The target is ribosome-binding factor A from Bryobacterales: MDELRTRRVSETMREELSELIRFESSDPRLAEVDVTEVIVASDLRRADVLVSLPPGEAARQAALEGLEHARGYLKRQLAQRIDVHRMPELRFVPDSETSGAPLGRLLRRIRRGRPREDAPGKPE

We start from this nanobody, with both chains numbered sequentially: QVKLEESGGGLVQAGGSLRLSCAASGSISNINYMGWFRQAPGKEREFVADIYLRRGITYYADSVKGRFTIYRDNYKNTVYLQMNSLKPEDTAVYYCNAQDRRSLKDYWGQGTQVTVSS

Folding the sequences together gives this model.
């Protein structure tokens, strides 16, 4: 899969996973989880799903456990939303940016919401 | 089915400007990318620009950066390509492209000719 298609698939999966976690999950451990980025391998074998986690070590651990518990469900739901030749295995990775903090989430949303000219695929 | 209709092509002198339009119709609720490719005679089709509709993020080929601008109409399912400082090497058939986020299928318009004369 070429770079353009890999970029488009990665951004599409980020959006779909965000919607599934935000609107289709009732697991309270996931209530403050945000999907910040998805990086799909060009062979579609793996997708690294970068997530922002709630503050506090116990809440972070519970959120990661909730994500791992939901992994198969999320993969199955994603497969019904995206018709790819191979649905990648999801690997949840804590985002190195500040997790769970209201200001940190706001700043990332402002940055990600801005239009960017001359920005070939992610990351720059 | 998604239908893409291009317009705005034509003949223009080098240094001039044109604006291409692409209107999407049909089953368009899942279209997440729209953009432009071009193909000159004897060459492969090449990427020009696209826009991620939900977030408004744009991408450009290096050969057109600073001269071309892609943007969308807030009230229509239409994207535009403003082409400034046109060069003879921009002469090509320009194709609108759209991607369905669910199927990841590409849709293509019929193309519009842009000819830049010196």
């Amino acid at each position: 899969m070429d770079e353009l298609r890999t970029r488009r698939v990665s951004e599409t999966m980020r959006e779909e996973l965000s919607e599934l976690i935000r609107f289709e999950s009732s697991d309270p451990r996931l209530a403050e989880v945000d999907v910040t980025e998805v990086i799909v391998a060009s062979d579609l074998r793996r997708a690294d799903v970068l997530v922002s986690l709630p503050p506090g070590e116990a809440a972070r651990q519970a959120a990661l456990e909730g994500l791992e518990h939901a992994r198969g469900y999320l993969k199955r739901q994603l497969a019904q939303r995206i018709d790819v030749h191979r649905m990648p295995e999801l690997r949840f990775v804590p985002d190195s940016e500040t997790s769970g903090a209201p200001l940190g989430r706001l700043l990332r949303r402002i940055r990600r919401g801005r239009p960017r000219e001359d920005a070939p695929g992610k990351p720059e | 089915q998604v239908k893409l209709e291009e317009s705005g092509g034509g003949l223009v002198q080098a240094g001039g400007s044109l604006r291409l339009s692409c209107a999407a119709s049909g089953s368009i609720s899942n279209i997440n990318y729209m953009g432009w490719f071009r193909q000159a005679p004897g060459k492969e089709r090449e990427f020009v620009a696209d826009i991620y509709l939900r977030r408004g993020i744009t991408y450009y080929a290096d050969s057109v950066k600073g001269r071309f601008t892609i943007y969308r109409d807030n009230y229509k399912n239409t994207v535009y390509l403003q082409m400034n400082s046109l060069k003879p090497e921009d002469t090509a058939v320009y194709y609108c492209n759209a991607q369905d986020r669910r199927s990841l299928k590409d849709y293509w318009g019929q193309g519009t000719q842009v000819t830049v004369s010196s």

Every structure and binding outcome we discuss comes from a prediction model, and none has been measured.

Let's begin with Arg55His, in the nanobody's CDR2. The original arginine lies near two other positive charges, the target's Arg14 and Arg112. The sequence containing Arg55His is predicted to bind more loosely, so the starting sequence remains our parent. The model cannot place this variant with confidence. We might have expected relief from repulsion to help, and the starting contacts don't explain why it doesn't.

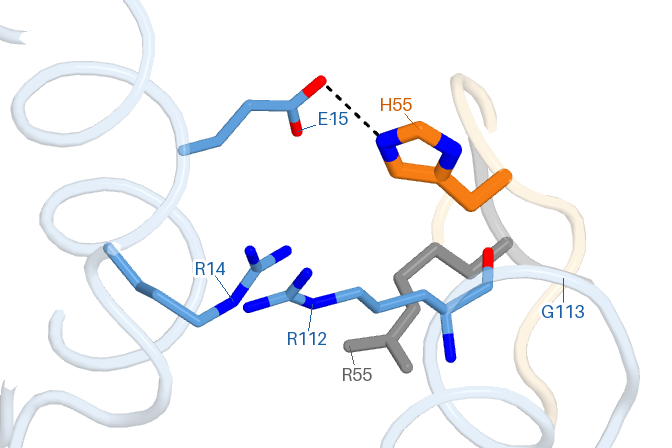
Arg55His near target Arg14, Glu15 and Arg112, with the old side chain in gray, the new one in orange and target residues in blue. The close-ups each come from a single predicted structure, whose polar contacts are dashed; the discussion ignores those that don't recur across predictions.

Now Asp106Pro, in CDR3, where the aspartate forms salt bridges with the target's Arg5 and Arg8. Predicted binding by this variant resembles that of the parent sequence, which we keep. Proline cannot make those bridges, so they may be dispensable. But the variant has no reliable pose, and we should hold that conclusion loosely.

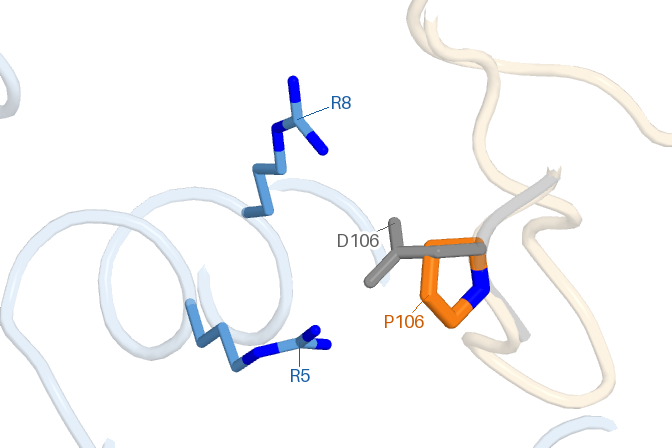
Asp106Pro laid onto the earlier design's pose, with target Arg5 and Arg8.

Back in CDR2, Tyr52Ser replaces a large aromatic side chain that only grazes the target's Glu11 and Glu15. Checked in silico, this looks like an upgrade, and it becomes the parent sequence. The serine makes no consistent contact of its own, but the nanobody shifts: its Arg55 gains a salt bridge with target Glu11, while its Tyr59 loses a hydrogen bond to that same glutamate. Removing the ring probably gives the loop room to settle into a better arrangement.

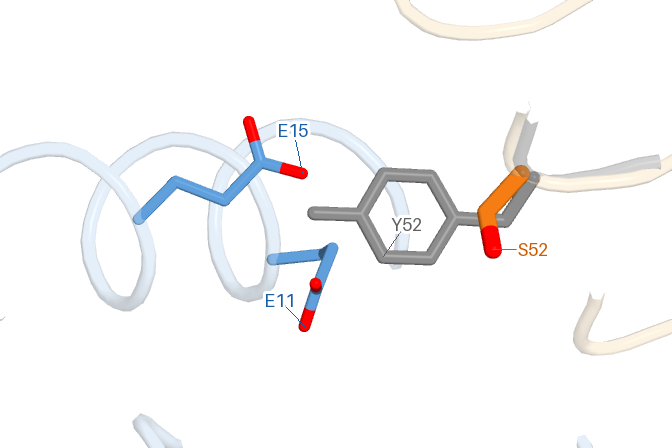
Tyr52Ser with target Glu11 and Glu15.

Gln99Phe takes us to CDR3, where the glutamine rests against the target's Arg8. It seems from the model that this variant binds about as strongly as the parent sequence, and glutamine stays. In a shifted pose, the phenylalanine lies against both Arg8 and Val9 of the target. The added hydrophobic contact may simply offset the loss of a polar group in polar surroundings.

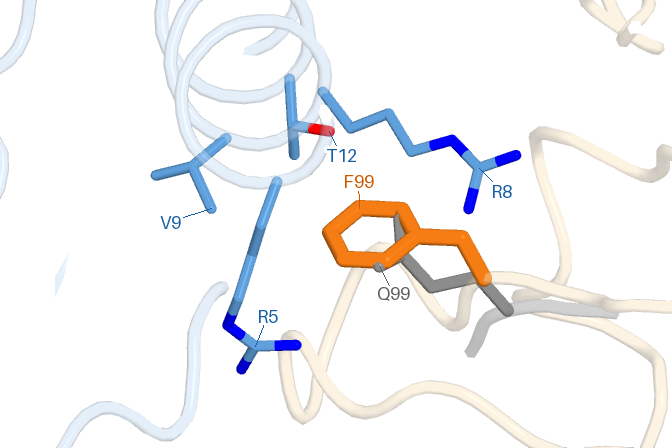
Gln99Phe with target Arg5, Arg8, Val9 and Thr12.

Next is Tyr59Gln, in CDR2. Here the tyrosine lies against the target's Arg7. Versus the parent sequence, Tyr59Gln is predicted to bind worse, and we leave it behind. There is no dependable pose to inspect. An aromatic ring offers an arginine a broad, flat surface and the possibility of a cation–pi interaction, and a flexible glutamine is probably a poor substitute.

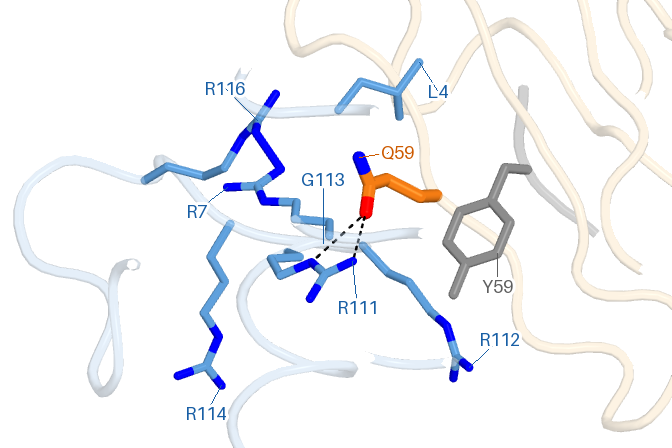
Tyr59Gln with target Leu4, Arg7 and residues near the C-terminus, including Arg112 and Arg116.

One position earlier we have Thr58Met. The threonine only brushes Arg116, near the target's C-terminus. The sequence containing Thr58Met is expected to bind with much the same tightness, so the parent sequence stands. The pose moves, and the methionine brushes target Pro115 instead. With so little contact either way, this position appears peripheral.

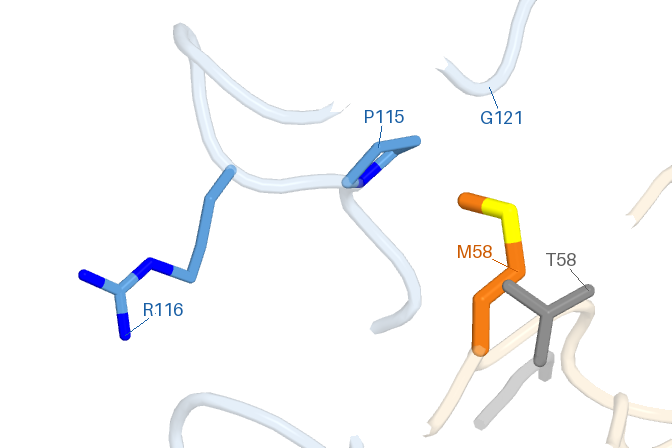
Thr58Met with target Pro115, Arg116 and Gly121.

Consider Asp50Trp, also in CDR2. This aspartate makes salt bridges with the target's Arg7 and Arg8, neighbors on a helix. Computed binding by the Asp50Trp variant trails far behind that of the parent sequence, and the change is dropped. The model finds no convincing pose. Tryptophan both removes a negative charge and adds considerable bulk, and this variant alone cannot tell us which matters.

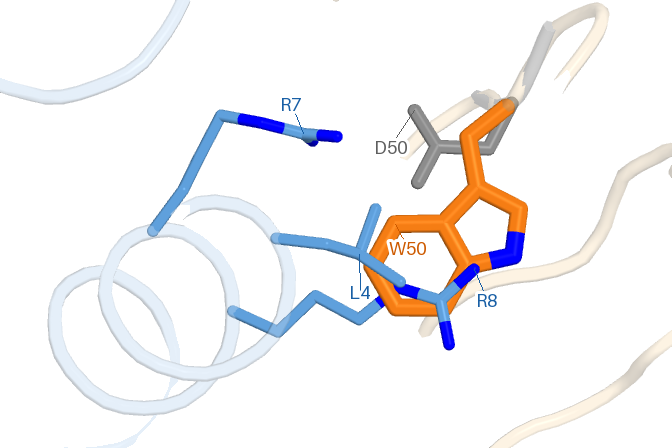
Asp50Trp laid onto the earlier design's pose, with target Leu4, Arg7 and Arg8.

Arg102Asp reverses a charge in CDR3. The arginine's contact is a hydrogen bond from its backbone to the backbone of Asp83, in a target loop. In silico, this looks like a downgrade, so we keep arginine. The variant's placement is uncertain. Aspartate could in principle make the same backbone bond, so that contact doesn't explain the loss. Perhaps the side chain affects the loop's shape or its local electrostatics.

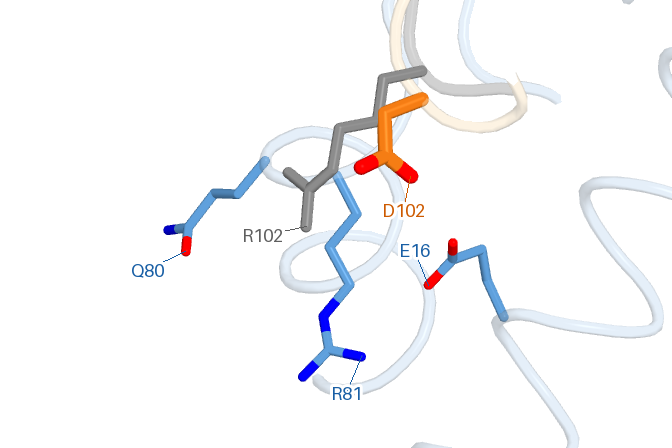
Arg102Asp with target Glu16, Gln80 and Arg81.

With Asp50Thr we return to the aspartate that pairs with target Arg7 and Arg8, this time substituting something small and neutral. The prediction suggests that this variant binds far less strongly than the parent sequence, and it too is dropped. Again no trustworthy pose emerges. Since threonine is close to aspartate in size, bulk cannot explain both results, and the missing negative charge is the likely common cause.

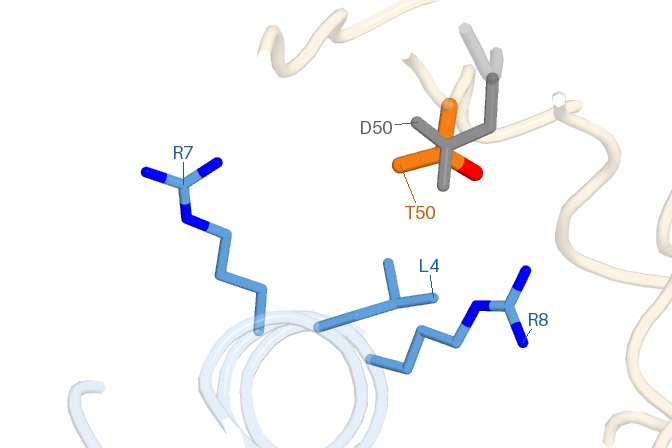
Asp50Thr with target Leu4, Arg7 and Arg8.

Asp50Glu lengthens that same side chain by a methylene, keeping a carboxylate to face the target's two arginines. Against the parent sequence, it is predicted to bind about equally well, and we stay with aspartate. The pose adjusts, and the glutamate bridges to both Arg7 and Arg8. Taken together, these variants suggest that position 50 needs an acid and allows some latitude in length.

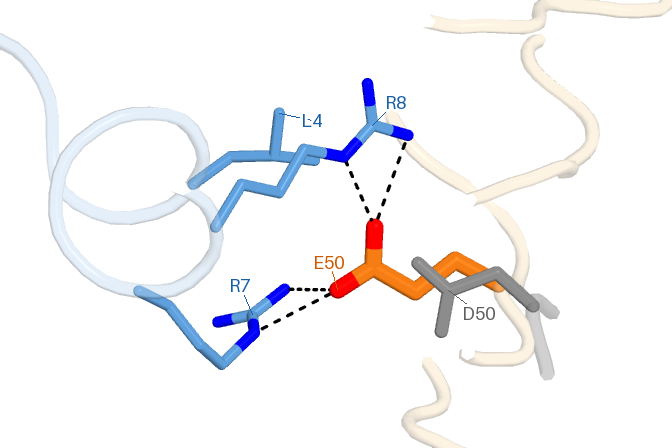
Asp50Glu with target Leu4, Arg7 and Arg8.

Now Arg102Val, which puts a short, branched, neutral side chain on the CDR3 residue whose backbone bonds to target Asp83. The sequence containing it is modelled as binding more loosely, and arginine stays. This variant also lacks a well-defined pose. Because valine and aspartate both lose ground, an introduced negative charge cannot be the whole story. Arginine seems to supply something that the backbone contact doesn't reveal.

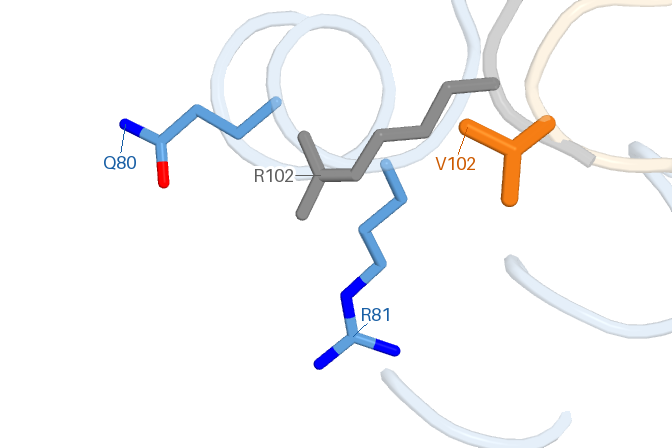
Arg102Val with target Gln80 and Arg81.

Arg54Val makes the same substitution in CDR2. This arginine lies against the target's Glu15 and forms salt bridges with Glu15 and Glu19. Predicted binding by the Arg54Val variant far surpasses that of the parent sequence, so we carry it forward alongside Ser52. Valine gives up the salt bridges but still presses against Glu15, and as the pose shifts, the nanobody's Asn32 gains a hydrogen bond to that glutamate. Exposed salt bridges often contribute little once we count the cost of shedding water and fixing a long side chain in place. A compact residue may let the loops fit the helix better.

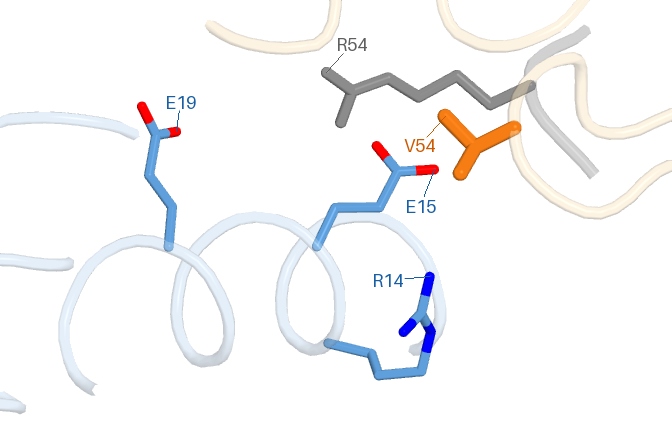
Arg54Val with target Arg14, Glu15 and Glu19.

That brings us to Asn32Thr, in CDR1, where the asparagine now hydrogen-bonds to the target's Thr12 and Glu15. Checked computationally, this looks like a major downgrade, and we retain asparagine. The pose changes, and threonine makes only glancing contact with those residues. Both side chains are small and polar, but the asparagine amide reaches farther and offers separate donor and acceptor groups. That geometry is probably what this spot requires.

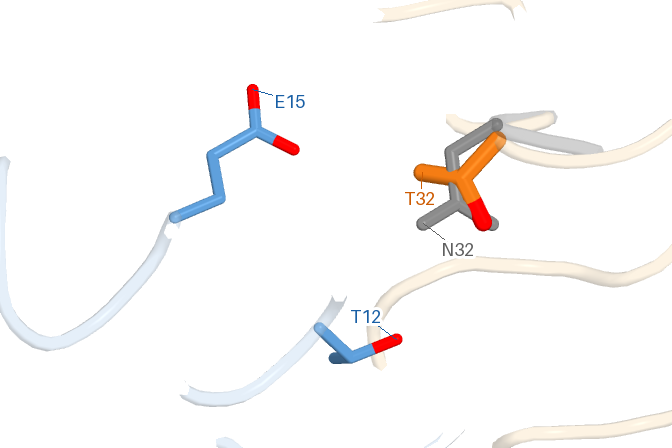
Asn32Thr with target Thr12 and Glu15, the old binder laid onto the new pose.

Next door, Tyr33Phe removes the hydroxyl from a ring that sits against the target's Arg8 and Glu11. It appears from the model that this variant binds more strongly than the parent sequence, and it becomes the new parent. The pose shifts, yet phenylalanine touches the same residues, so the contacts alone don't account for the gain. One possibility is that the ring does the useful work, while the hydroxyl costs something to bury without a good partner.

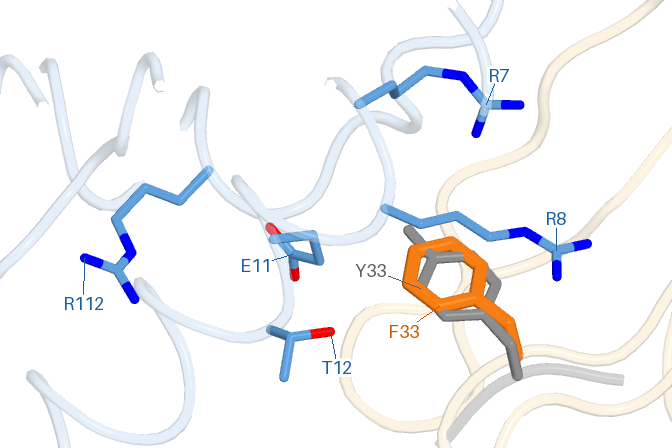
Tyr33Phe with target Arg7, Arg8, Glu11 and Thr12.

Phe33Arg then exchanges that ring, lying on target Arg8 and Glu11, for a long, positively charged side chain. Versus the parent sequence, it is predicted to bind far worse, so phenylalanine stays. The new arginine keeps the packing and adds a salt bridge to target Glu11 and a hydrogen bond to Thr12, but it also brings its charge close to Arg8.

The rest of the interface rearranges. The nanobody's Tyr59 regains its bond to Glu11, and its Leu104 settles against Thr12. Meanwhile its Arg55 loses the salt bridge to Glu11, its Gln99 the hydrogen bond to Thr12, and its Arg101 the salt bridge to Glu15. The likely lesson is that new contacts can come at the neighbors' expense, here with repulsion added.

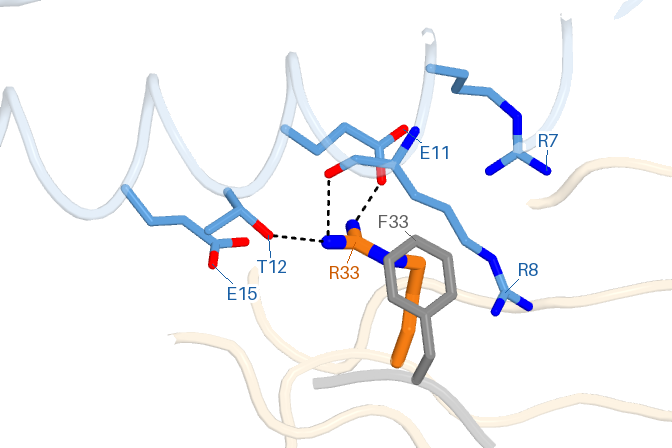
Phe33Arg with target Arg7, Arg8, Glu11, Thr12 and Glu15.

Ser52Gln revisits CDR2, where the serine now just skims the target's Glu11. The sequence containing Ser52Gln is predicted to bind more loosely, and we keep serine. Glutamine reaches the target, leaning on Glu11 and hydrogen-bonding to Glu15, but the pose moves and the nanobody's Gln99 loses its hydrogen bond to target Thr12. With tyrosine and glutamine both ranking below serine, this position seems to work best when it takes up little room.

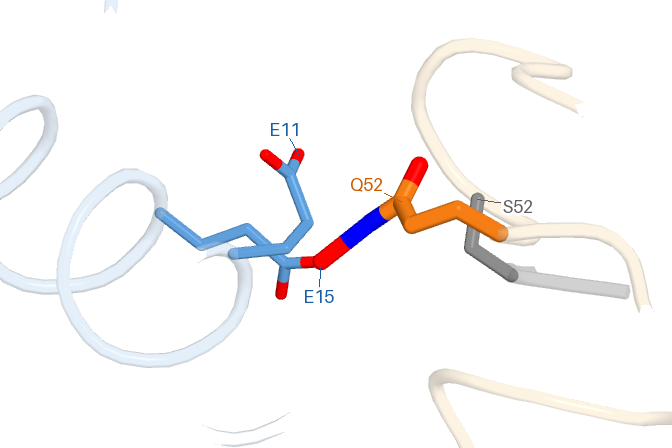
Ser52Gln with target Glu11 and Glu15.

Our best design is therefore Tyr33Phe + Tyr52Ser + Arg54Val, which is predicted to bind far better than the starting nanobody, with a confidently modelled interface: QVKLEESGGGLVQAGGSLRLSCAASGSISNINFMGWFRQAPGKEREFVADISLVRGITYYADSVKGRFTIYRDNYKNTVYLQMNSLKPEDTAVYYCNAQDRRSLKDYWGQGTQVTVSS

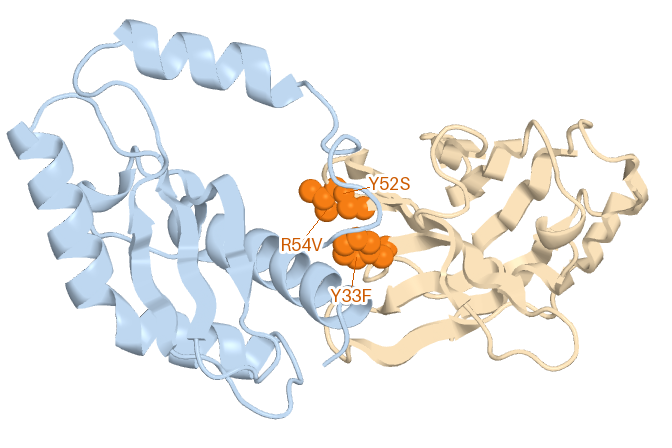
The final complex, with the target in pale blue, the nanobody in pale orange and the side chains that differ from the start as orange spheres.

So what does this target want? The predictions favor a binder that matches the helical stretch from Leu4 to Glu16, which is basic at one end and acidic at the other. The clearest needs on the nanobody are an acid at position 50, either aspartate or glutamate, for target Arg7 and Arg8, and asparagine at 32 for target Thr12 and Glu15. Aromatic rings are favored at 33, preferably phenylalanine, against target Arg8 and Glu11, and at 59, against target Arg7. Compact side chains do best at 52 and 54. Arginine is preferred at 55, where it ends up bridging to target Glu11 and Glu37, and at 102, for less evident reasons.

Other modelled contacts were never varied, so their importance is less certain. The nanobody's Phe37 and Phe47 cover target Leu4, its Leu104 meets Ile82 and Val84, its Asn97 hydrogen-bonds to Arg8, and its Arg101 pairs with Glu15 and Glu16. Positions 58 and 99 each tolerate the substitution tried, as, more doubtfully, does 106.

The predictions argue against neutralizing position 50, replacing the amide at 32 with threonine, putting a positive charge at 33 or enlarging 52. Each change we kept makes a side chain smaller, and what the model appears to reward is a fit that lets the surrounding polar contacts form together.